# A nanobody against C-type lectin domain family 4 member E-like

We begin with a nanobody of 113 residues that sits against its target with all three CDR loops and part of its framework. The target is C-type lectin domain family 4 member E-like from Clupeocephala, possibly just one domain of the protein. All structures and binding effects here are computed, and none is measured.

Target sequence: MWRYFNHSLYHIGFQWGNWSQSRQYCREKSADLVIINSREEQEFVDSLSKGSFASFWIGLTDRDTEGVWKWVDGTALNTGYWDGGSPSNLNGNEDCVATDHNFYSLKSWNAVSCSNRLSLICEKRLF

Starting design: QVQLQESGGGLVQAGGSLRLSCAASGNIVSRYRMGWYRQAPGKEREFVAAIDRYGETLYADSVKGRFTISRDNAKNTVYLQMNSLKPEDTAVYYCASLQSGYWGQGTQVTVSS

Backbone model:
Amino acid sequence: MWRYFNHSLYHIGFQWGNWSQSRQYCREKSADLVIINSREEQEFVDSLSKGSFASFWIGLTDRDTEGVWKWVDGTALNTGYWDGGSPSNLNGNEDCVATDHNFYSLKSWNAVSCSNRLSLICEKRLF
Amino acid sequence: QVQLQESGGGLVQAGGSLRLSCAASGNIVSRYRMGWYRQAPGKEREFVAAIDRYGETLYADSVKGRFTISRDNAKNTVYLQMNSLKPEDTAVYYCASLQSGYWGQGTQVTVSS
Repeated sequence: MWRYFNHSLYHIGFQWGNWSQSRQYCREKSADLVIINSREEQEFVDSLSKGSFASFWIGLTDRDTEGVWKWVDGTALNTGYWDGGSPSNLNGNEDCVATDHNFYSLKSWNAVSCSNRLSLICEKRLF
Repeated sequence: QVQLQESGGGLVQAGGSLRLSCAASGNIVSRYRMGWYRQAPGKEREFVAAIDRYGETLYADSVKGRFTISRDNAKNTVYLQMNSLKPEDTAVYYCASLQSGYWGQGTQVTVSS
């Protein structure tokens, strides 16, 4: 099911896959992993994950250049909604970002291994 | 392939205490946020407590002051100390690492009046 917010459609997928597989899932639906670029969008996305008790891939990674976070559309991260202590890159390969509703809605992002198998949130822009 | 194994559930009288354990087969307790969740029959699963990799803790309001989450990184184990138990705490309790995507099978806690 797709939810409408601010000129985009959003889909929560409970498929269990790594970041690349999850991105491909979204791309096959003519969408991509979600891009979160406002407080209002973060609050909306968090509301979608509430009560699901899963961690969800979002469209943010630093795989191209370590420490330089970019969205799947190539734009740079502006404001991040990081959990405390994240990103830490403990093993030098926590290069993908997931979100979950376990703590504060505006501090929900964590950098984790791109190989972890998680759920996903897709976004499709309507224009 | 990480496995989470809960133990320590059982039947206890109201006002009593139980200590739940969650042993992980992989090195995830020191690296990821670990949490306890519970589900009573006919109800939605709810958050109970969590501890992040830096030791910061968060509790549901319904358990604050009565339950304590802790961990032992050397044993790769997370604990939930449950004191002053009430009948409404009756549920299956699950250990999980949402950031790694692993859940335990659950352990039953039953609190009799």

Numbering runs sequentially along each chain, with no antibody scheme. The nanobody's CDR1 reaches target V112 and N116 through Y32, and forms salt bridges to target D83 and D100 through R33. CDR2 lies along the target loop around G84 and G85 and also meets target F103. Nanobody L98 in CDR3, together with framework Y37 and W103, packs against target F53. Each design is made from the running best and compared with it.

1. We start with S100L in CDR3, where the serine only grazes target N116, R117 and L118. The design is predicted to bind worse and has no reliable pose. Leucine may be too bulky for this spot, though we have no new contacts to check.

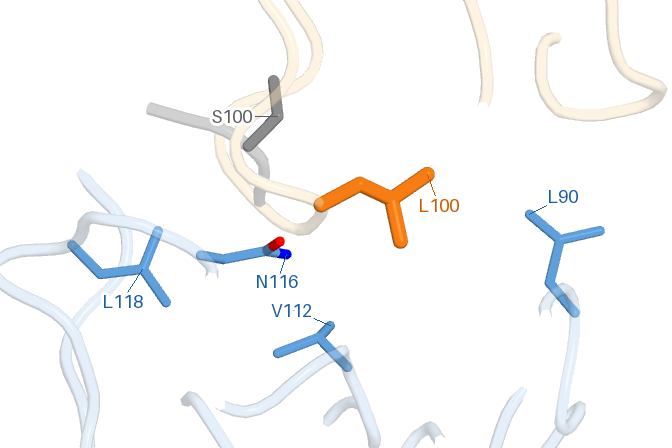
S100L near target V112, N116 and L118, with the old side chain gray, the new one orange and target residues blue. Dashes in these pictures mark polar contacts in a single prediction; a bond that most other predictions lack is treated as absent in the text.

2. Next is Y32L in CDR1. The tyrosine packs against target V112 and hydrogen-bonds to N116. The substitution is predicted to impair binding, and the nanobody's placement becomes uncertain. A purely nonpolar side chain may be a poor match for this partly polar patch.

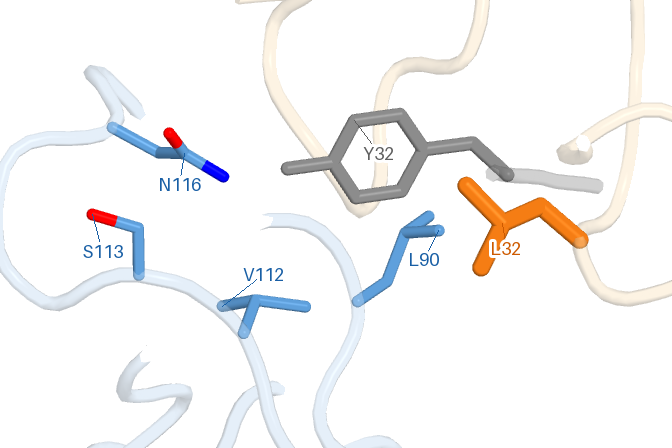
Y32L with target L90, V112, S113 and N116.

3. This design combines R31T, R53I and L98I. Nanobody R31 brushes target N91 and E94, R53 hydrogen-bonds to target S88 and pairs with E94, and L98 rests on target F53 and A54. Together they are expected to reduce affinity, and no dependable pose emerges. We cannot assign the loss to any one of the three.

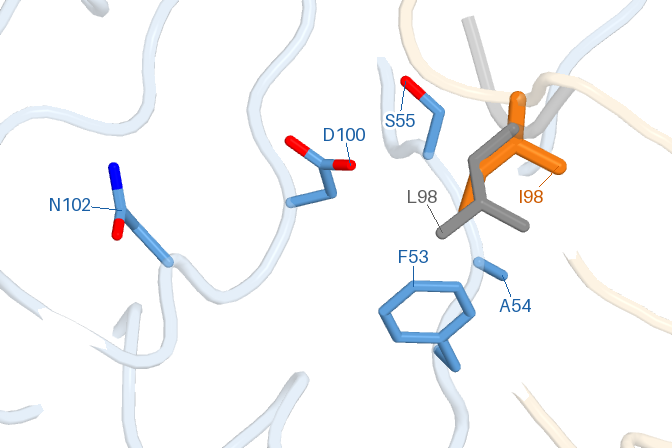
L98I with target F53, A54, S55, D100 and N102.

4. Y54S replaces a CDR2 tyrosine that lies on target G84 and G85 and hydrogen-bonds to the G85 backbone. The modelled interface improves, making this the running best. Serine still packs on G84, while nanobody D52 gains packing and a hydrogen bond to that glycine's backbone, and nanobody E56 gains a salt bridge to target K107. The smaller residue probably lets CDR2 settle closer to the target loop.

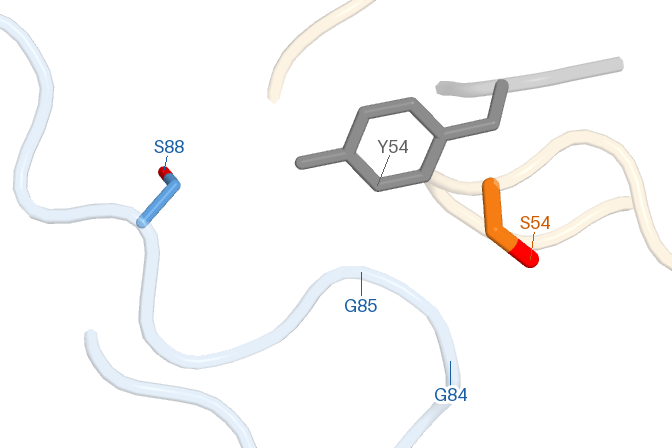
Y54S with target G84, G85 and S88.

5. With Y54S in place, we turn to L98S, at the leucine that packs on target F53. The design is predicted to bind far worse, and its pose is unreliable. Serine is small and polar, so it probably cannot cover the aromatic ring as leucine does.

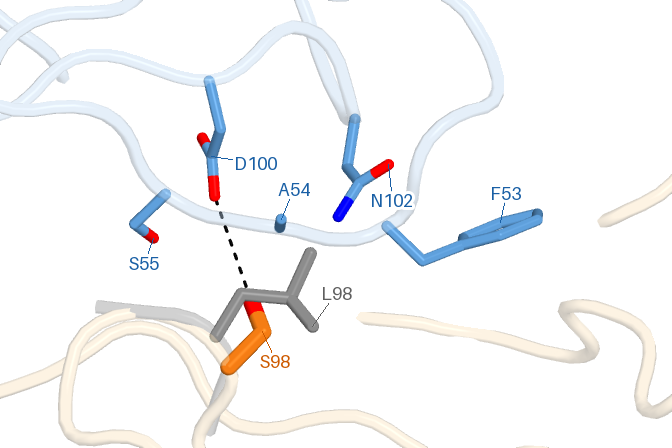
L98S with target F53, A54, S55, D100 and N102.

6. Y32F removes just the hydroxyl from the tyrosine that contacts target V112 and N116. Affinity is expected to fall, again with no well-defined pose. Keeping the ring is not enough, which suggests that some polarity is useful here.

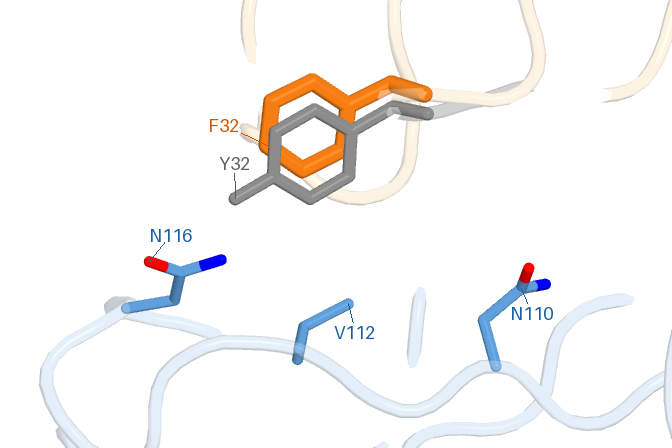
Y32F with target N110, V112 and N116.

7. R53K exchanges one positive side chain for another. The arginine now packs on target G85, hydrogen-bonds to S88 and N110, and forms a salt bridge with E94. Predicted binding is about the same, so the running best stands. Lysine gives up the salt bridge but packs on target G85 and S86, hydrogen-bonding to the G85 backbone, S86 and N110. These contacts may make up the difference.

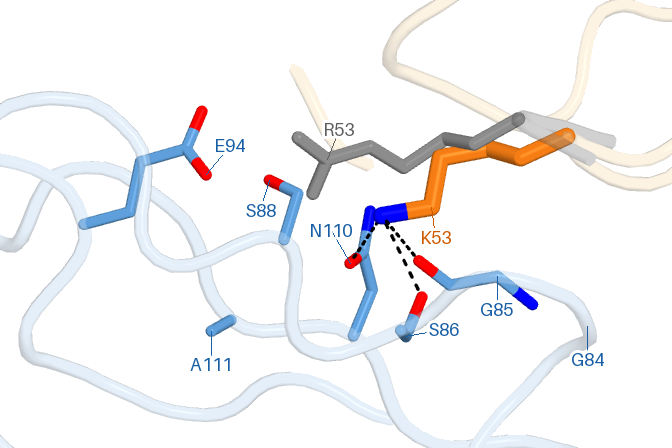
R53K with target G85, S86, S88, E94 and N110.

8. L58G strips away a CDR2 side chain that packs against target N102, F103 and Y104. The modelled interface is neither better nor worse, and leucine stays. Glycine makes only faint contact with F103, but nanobody A50 now packs on that ring, perhaps compensating.

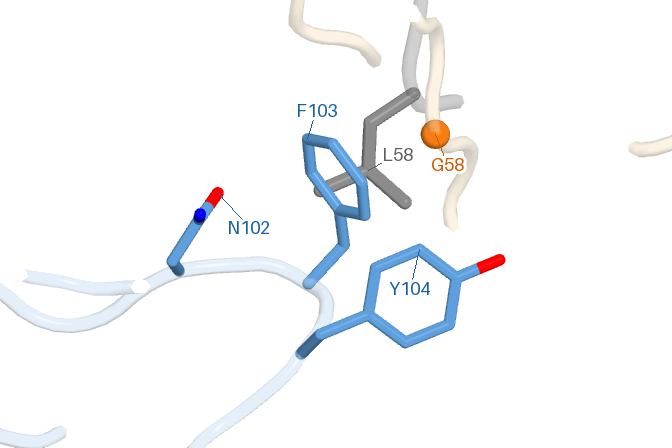
L58G with target N102, F103 and Y104.

9. L58I puts an isomer in place of the same leucine, against target N102, F103 and Y104. Affinity is expected to hold level, and the running best is unchanged. Isoleucine keeps the packing on F103 and Y104. This position appears tolerant of both size and shape.

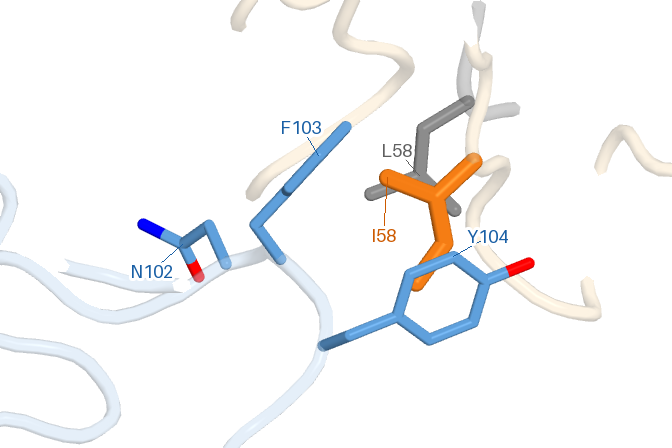
L58I with target N102, F103 and Y104.

10. Now E56W, L98I and S100Y come together. Nanobody E56 pairs with target K107, L98 packs on target F53, and S100 lightly touches target N116 and L118. The design is predicted to bind much worse, with no trustworthy pose. Lost charge pairing, added bulk and altered packing could each contribute.

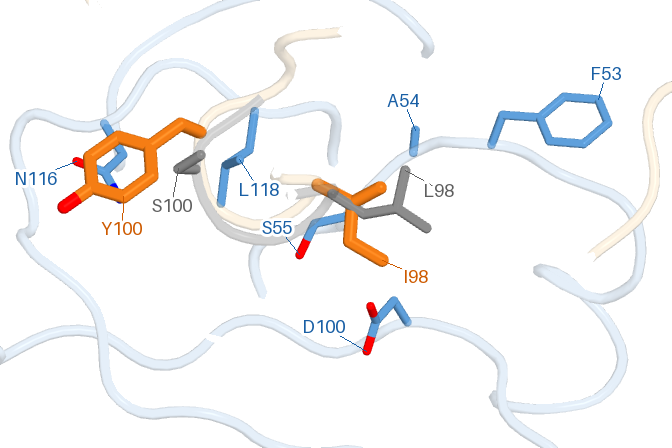
L98I and S100Y with target F53, D100, N116 and L118.

11. D52N changes an acid to an amide in CDR2. The aspartate packs on target G84 and hydrogen-bonds to its backbone, but also sits near the like charge of target D83. The substitution is expected to enhance affinity and joins Y54S in the running best. Asparagine hydrogen-bonds to D83, so the likely gain is a repulsion turned into an attraction. Elsewhere, nanobody R53 gains a hydrogen bond to the backbone of target A111, while nanobody R53 and Q99 both lose theirs to target N110. Nanobody E56 loses its salt bridge and lies close to target D83.

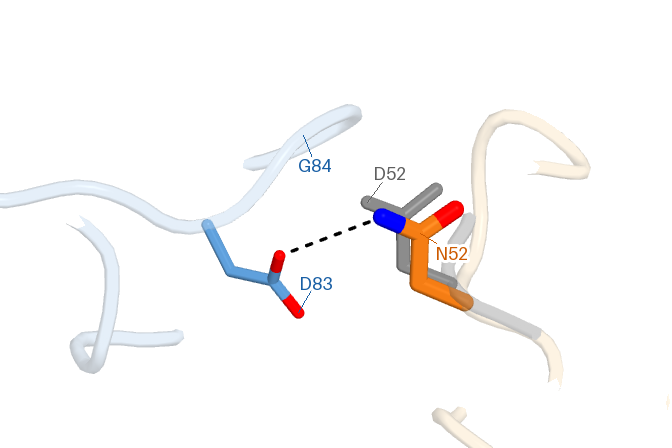
D52N with target D83 and G84.

12. S54R puts a long, charged residue where serine now skims target G84 and G85. The modelled interface deteriorates. Arginine packs on G84 but finds no salt bridge. Since serine also fares better than tyrosine, this stretch of target backbone seems to suit a small neighbor.

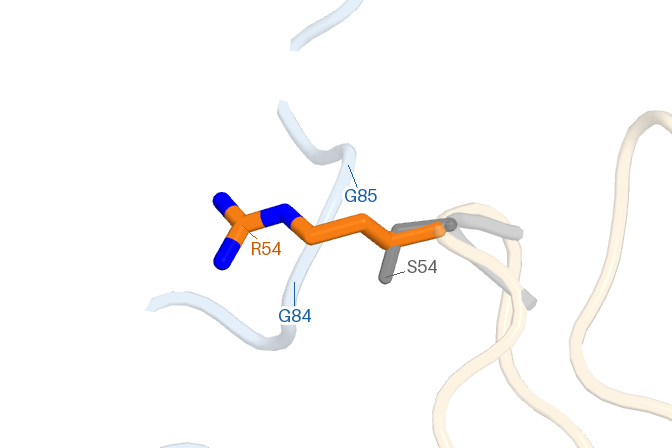
S54R with target G84 and G85.

13. L98K introduces a charge at the leucine resting on target F53 and A54. It is predicted to impair binding. Lysine still packs on F53, and adds packing and a salt bridge with target D100 and a hydrogen bond to the backbone of target H101. These contacts do not explain the loss, though shielding a charge from water may cost more than they return.

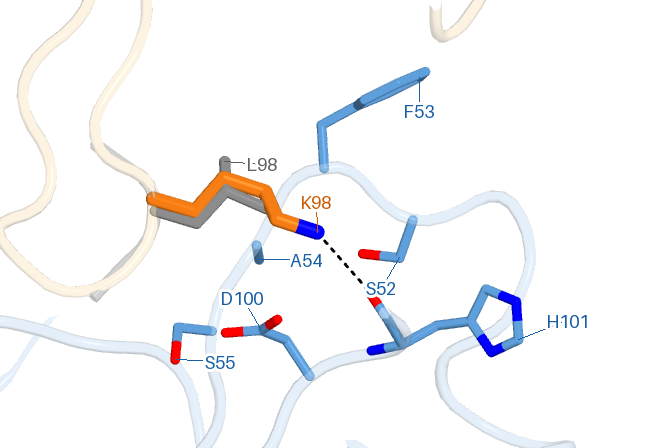
L98K with target F53, A54, D100 and H101.

14. R53L removes the charge from an arginine that packs on target G85, pairs with E94 and hydrogen-bonds to S88 and the A111 backbone. Predicted affinity hardly moves, and arginine is retained. Leucine packs on target G85 and S86. Meanwhile nanobody R33 hydrogen-bonds to target N110, nanobody S54 bonds backbone to backbone with target G84, and nanobody E56 regains target K107. The arginine's salt bridge appears replaceable.

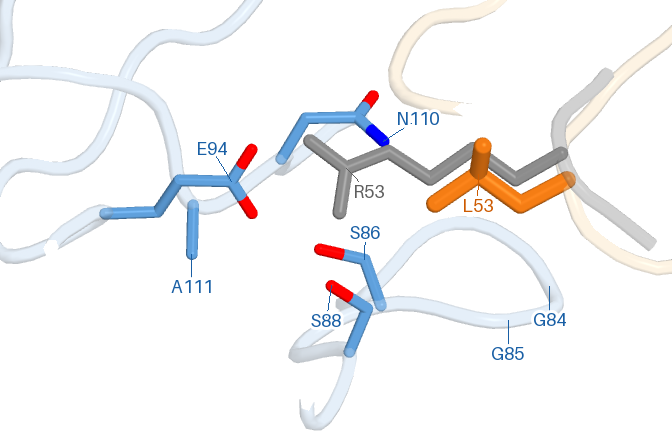
R53L with target G85, S86, S88, E94 and A111.

15. L98F offers an aromatic ring in place of the leucine on target F53 and A54. It is expected to reduce affinity sharply. Phenylalanine packs on target D100 and hydrogen-bonds through its backbone to target S55, but the F53 contact is gone. Nanobody E56 pairs with target K107 and nanobody Q99 packs on target V112, without rescuing the design. The ring probably cannot fit where leucine sits.

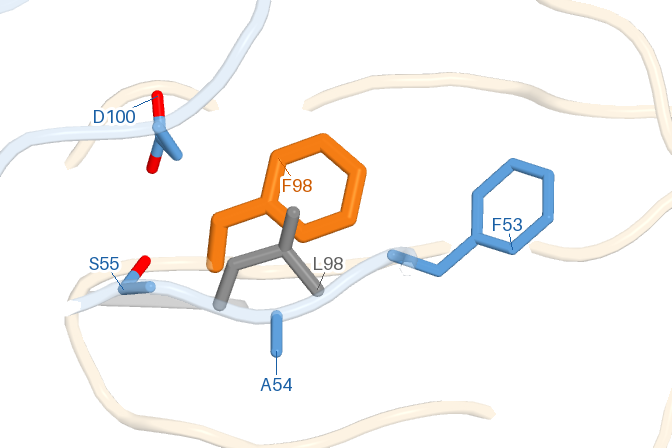
L98F with target F53, A54, S55 and D100.

16. This design combines Y32N, L58G and Q99N. Nanobody Y32 contacts target V112 and N116, and L58 packs on target N102, F103 and Y104. Nanobody Q99 packs on target N110 and hydrogen-bonds through its backbone to N116. The design is predicted to bind better, and all three substitutions enter the running best. N32 has no steady contact, and G58 only brushes F103. N99 keeps the backbone bond and packs on V112, while nanobody E56 recovers its salt bridge to target K107. N99 may take over the tyrosine's role at V112, so the tyrosine's own contacts seem dispensable in this setting. L58G alone makes little difference in design 8, but neither asparagine is tested alone, so credit stays with the combination.

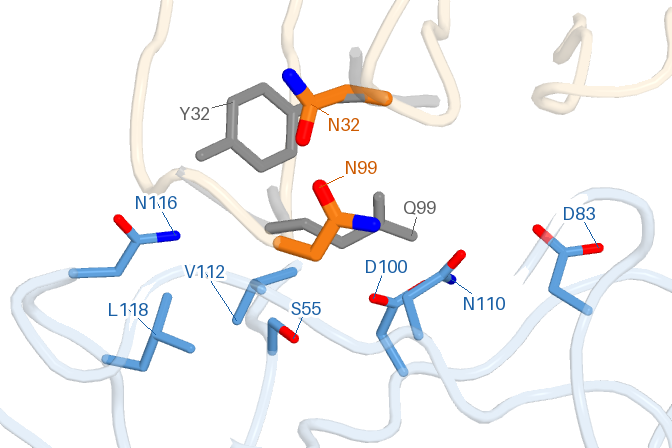
Q99N and Y32N with target N110, V112 and N116.

17. G101D adds a side chain in CDR3, where glycine makes slight contact with target W16, R117 and L118. The modelled interface deteriorates badly. Aspartate packs on W16, while nanobody L98 gains a backbone hydrogen bond to target S55 and loses its packing on target F53. The added side chain may shift CDR3 enough to pull the leucine off that ring.

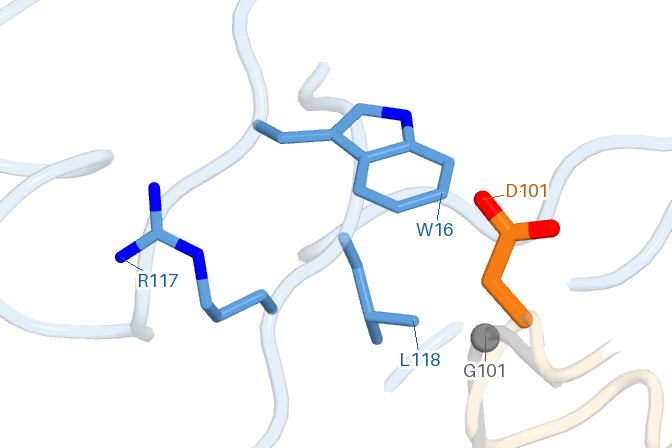
G101D with target W16, R117 and L118.

18. R53Y replaces the arginine that packs on target G85 and pairs with E94. The design is predicted to bind far worse. Tyrosine spreads over target G84, G85 and S86, and nanobody S54 loses its packing on G84. Lysine and leucine also give up the salt bridge without a predicted penalty, so crowding by the rigid ring is the likelier cause.

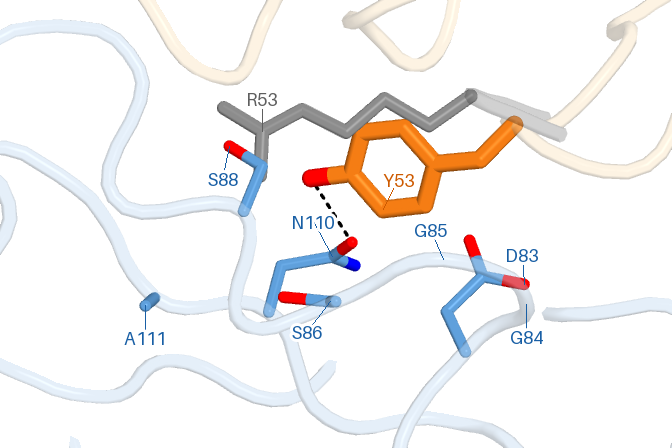
R53Y with target G84, G85, S86 and S88.

19. L98I is tested on its own, at a leucine now packing on target F53 and D100. The substitution is predicted to impair binding. Isoleucine keeps both contacts and adds target A54 and S55, so the contacts alone do not account for the result. Branching next to the backbone may simply fit less comfortably.

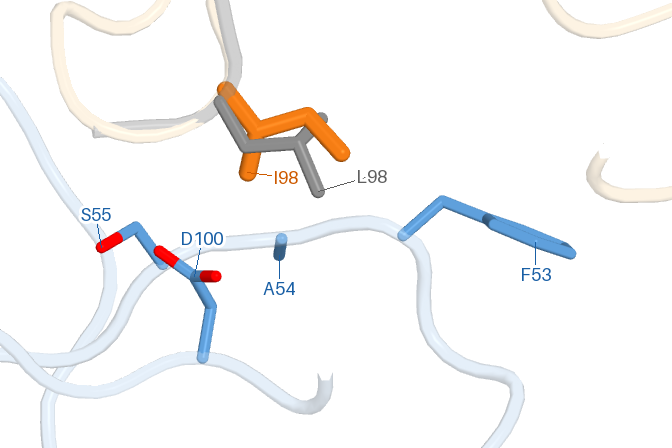
L98I with target F53, A54, S55 and D100.

The overall best is design 16, carrying Y32N, D52N, Y54S, L58G and Q99N. It is predicted to bind far better than the starting design, with moderate confidence in the modelled interface.

Final design: QVQLQESGGGLVQAGGSLRLSCAASGNIVSRNRMGWYRQAPGKEREFVAAINRSGETGYADSVKGRFTISRDNAKNTVYLQMNSLKPEDTAVYYCASLNSGYWGQGTQVTVSS

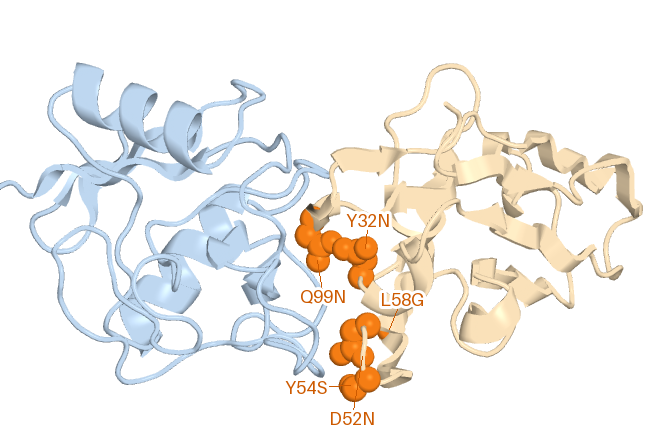
The final complex, with the target pale blue, the nanobody pale orange and side chains that differ from the start as orange spheres.

So what does this target want? The predictions favor nonpolar cover for target F53, supplied by nanobody L98 with framework Y37 and W103. Leucine at 98 outperforms serine, lysine, phenylalanine and isoleucine. Nearby in CDR3, they favor keeping S100 and G101 small.

Along target D83 to G85, the predictions favor a neutral hydrogen-bonding residue at nanobody position 52 and a small one at 54. Position 53 accepts arginine, lysine or leucine. Position 58 is permissive, and in the final model framework F47 packs on target F103.

The target's charges are met by nanobody R33 at D83 and D100, nanobody R31 and R53 at E94, and nanobody E56 at K107, though R31, R33 and E56 are never changed alone. At target V112 and N116, nanobody N99 supplies packing and a backbone hydrogen bond, and is favored as part of a set with N32 and G58.

The predictions argue against an acid at nanobody position 52, tyrosine at 53, bulk at 54, leucine or phenylalanine at 32, and any CDR3 change that lifts L98 off target F53.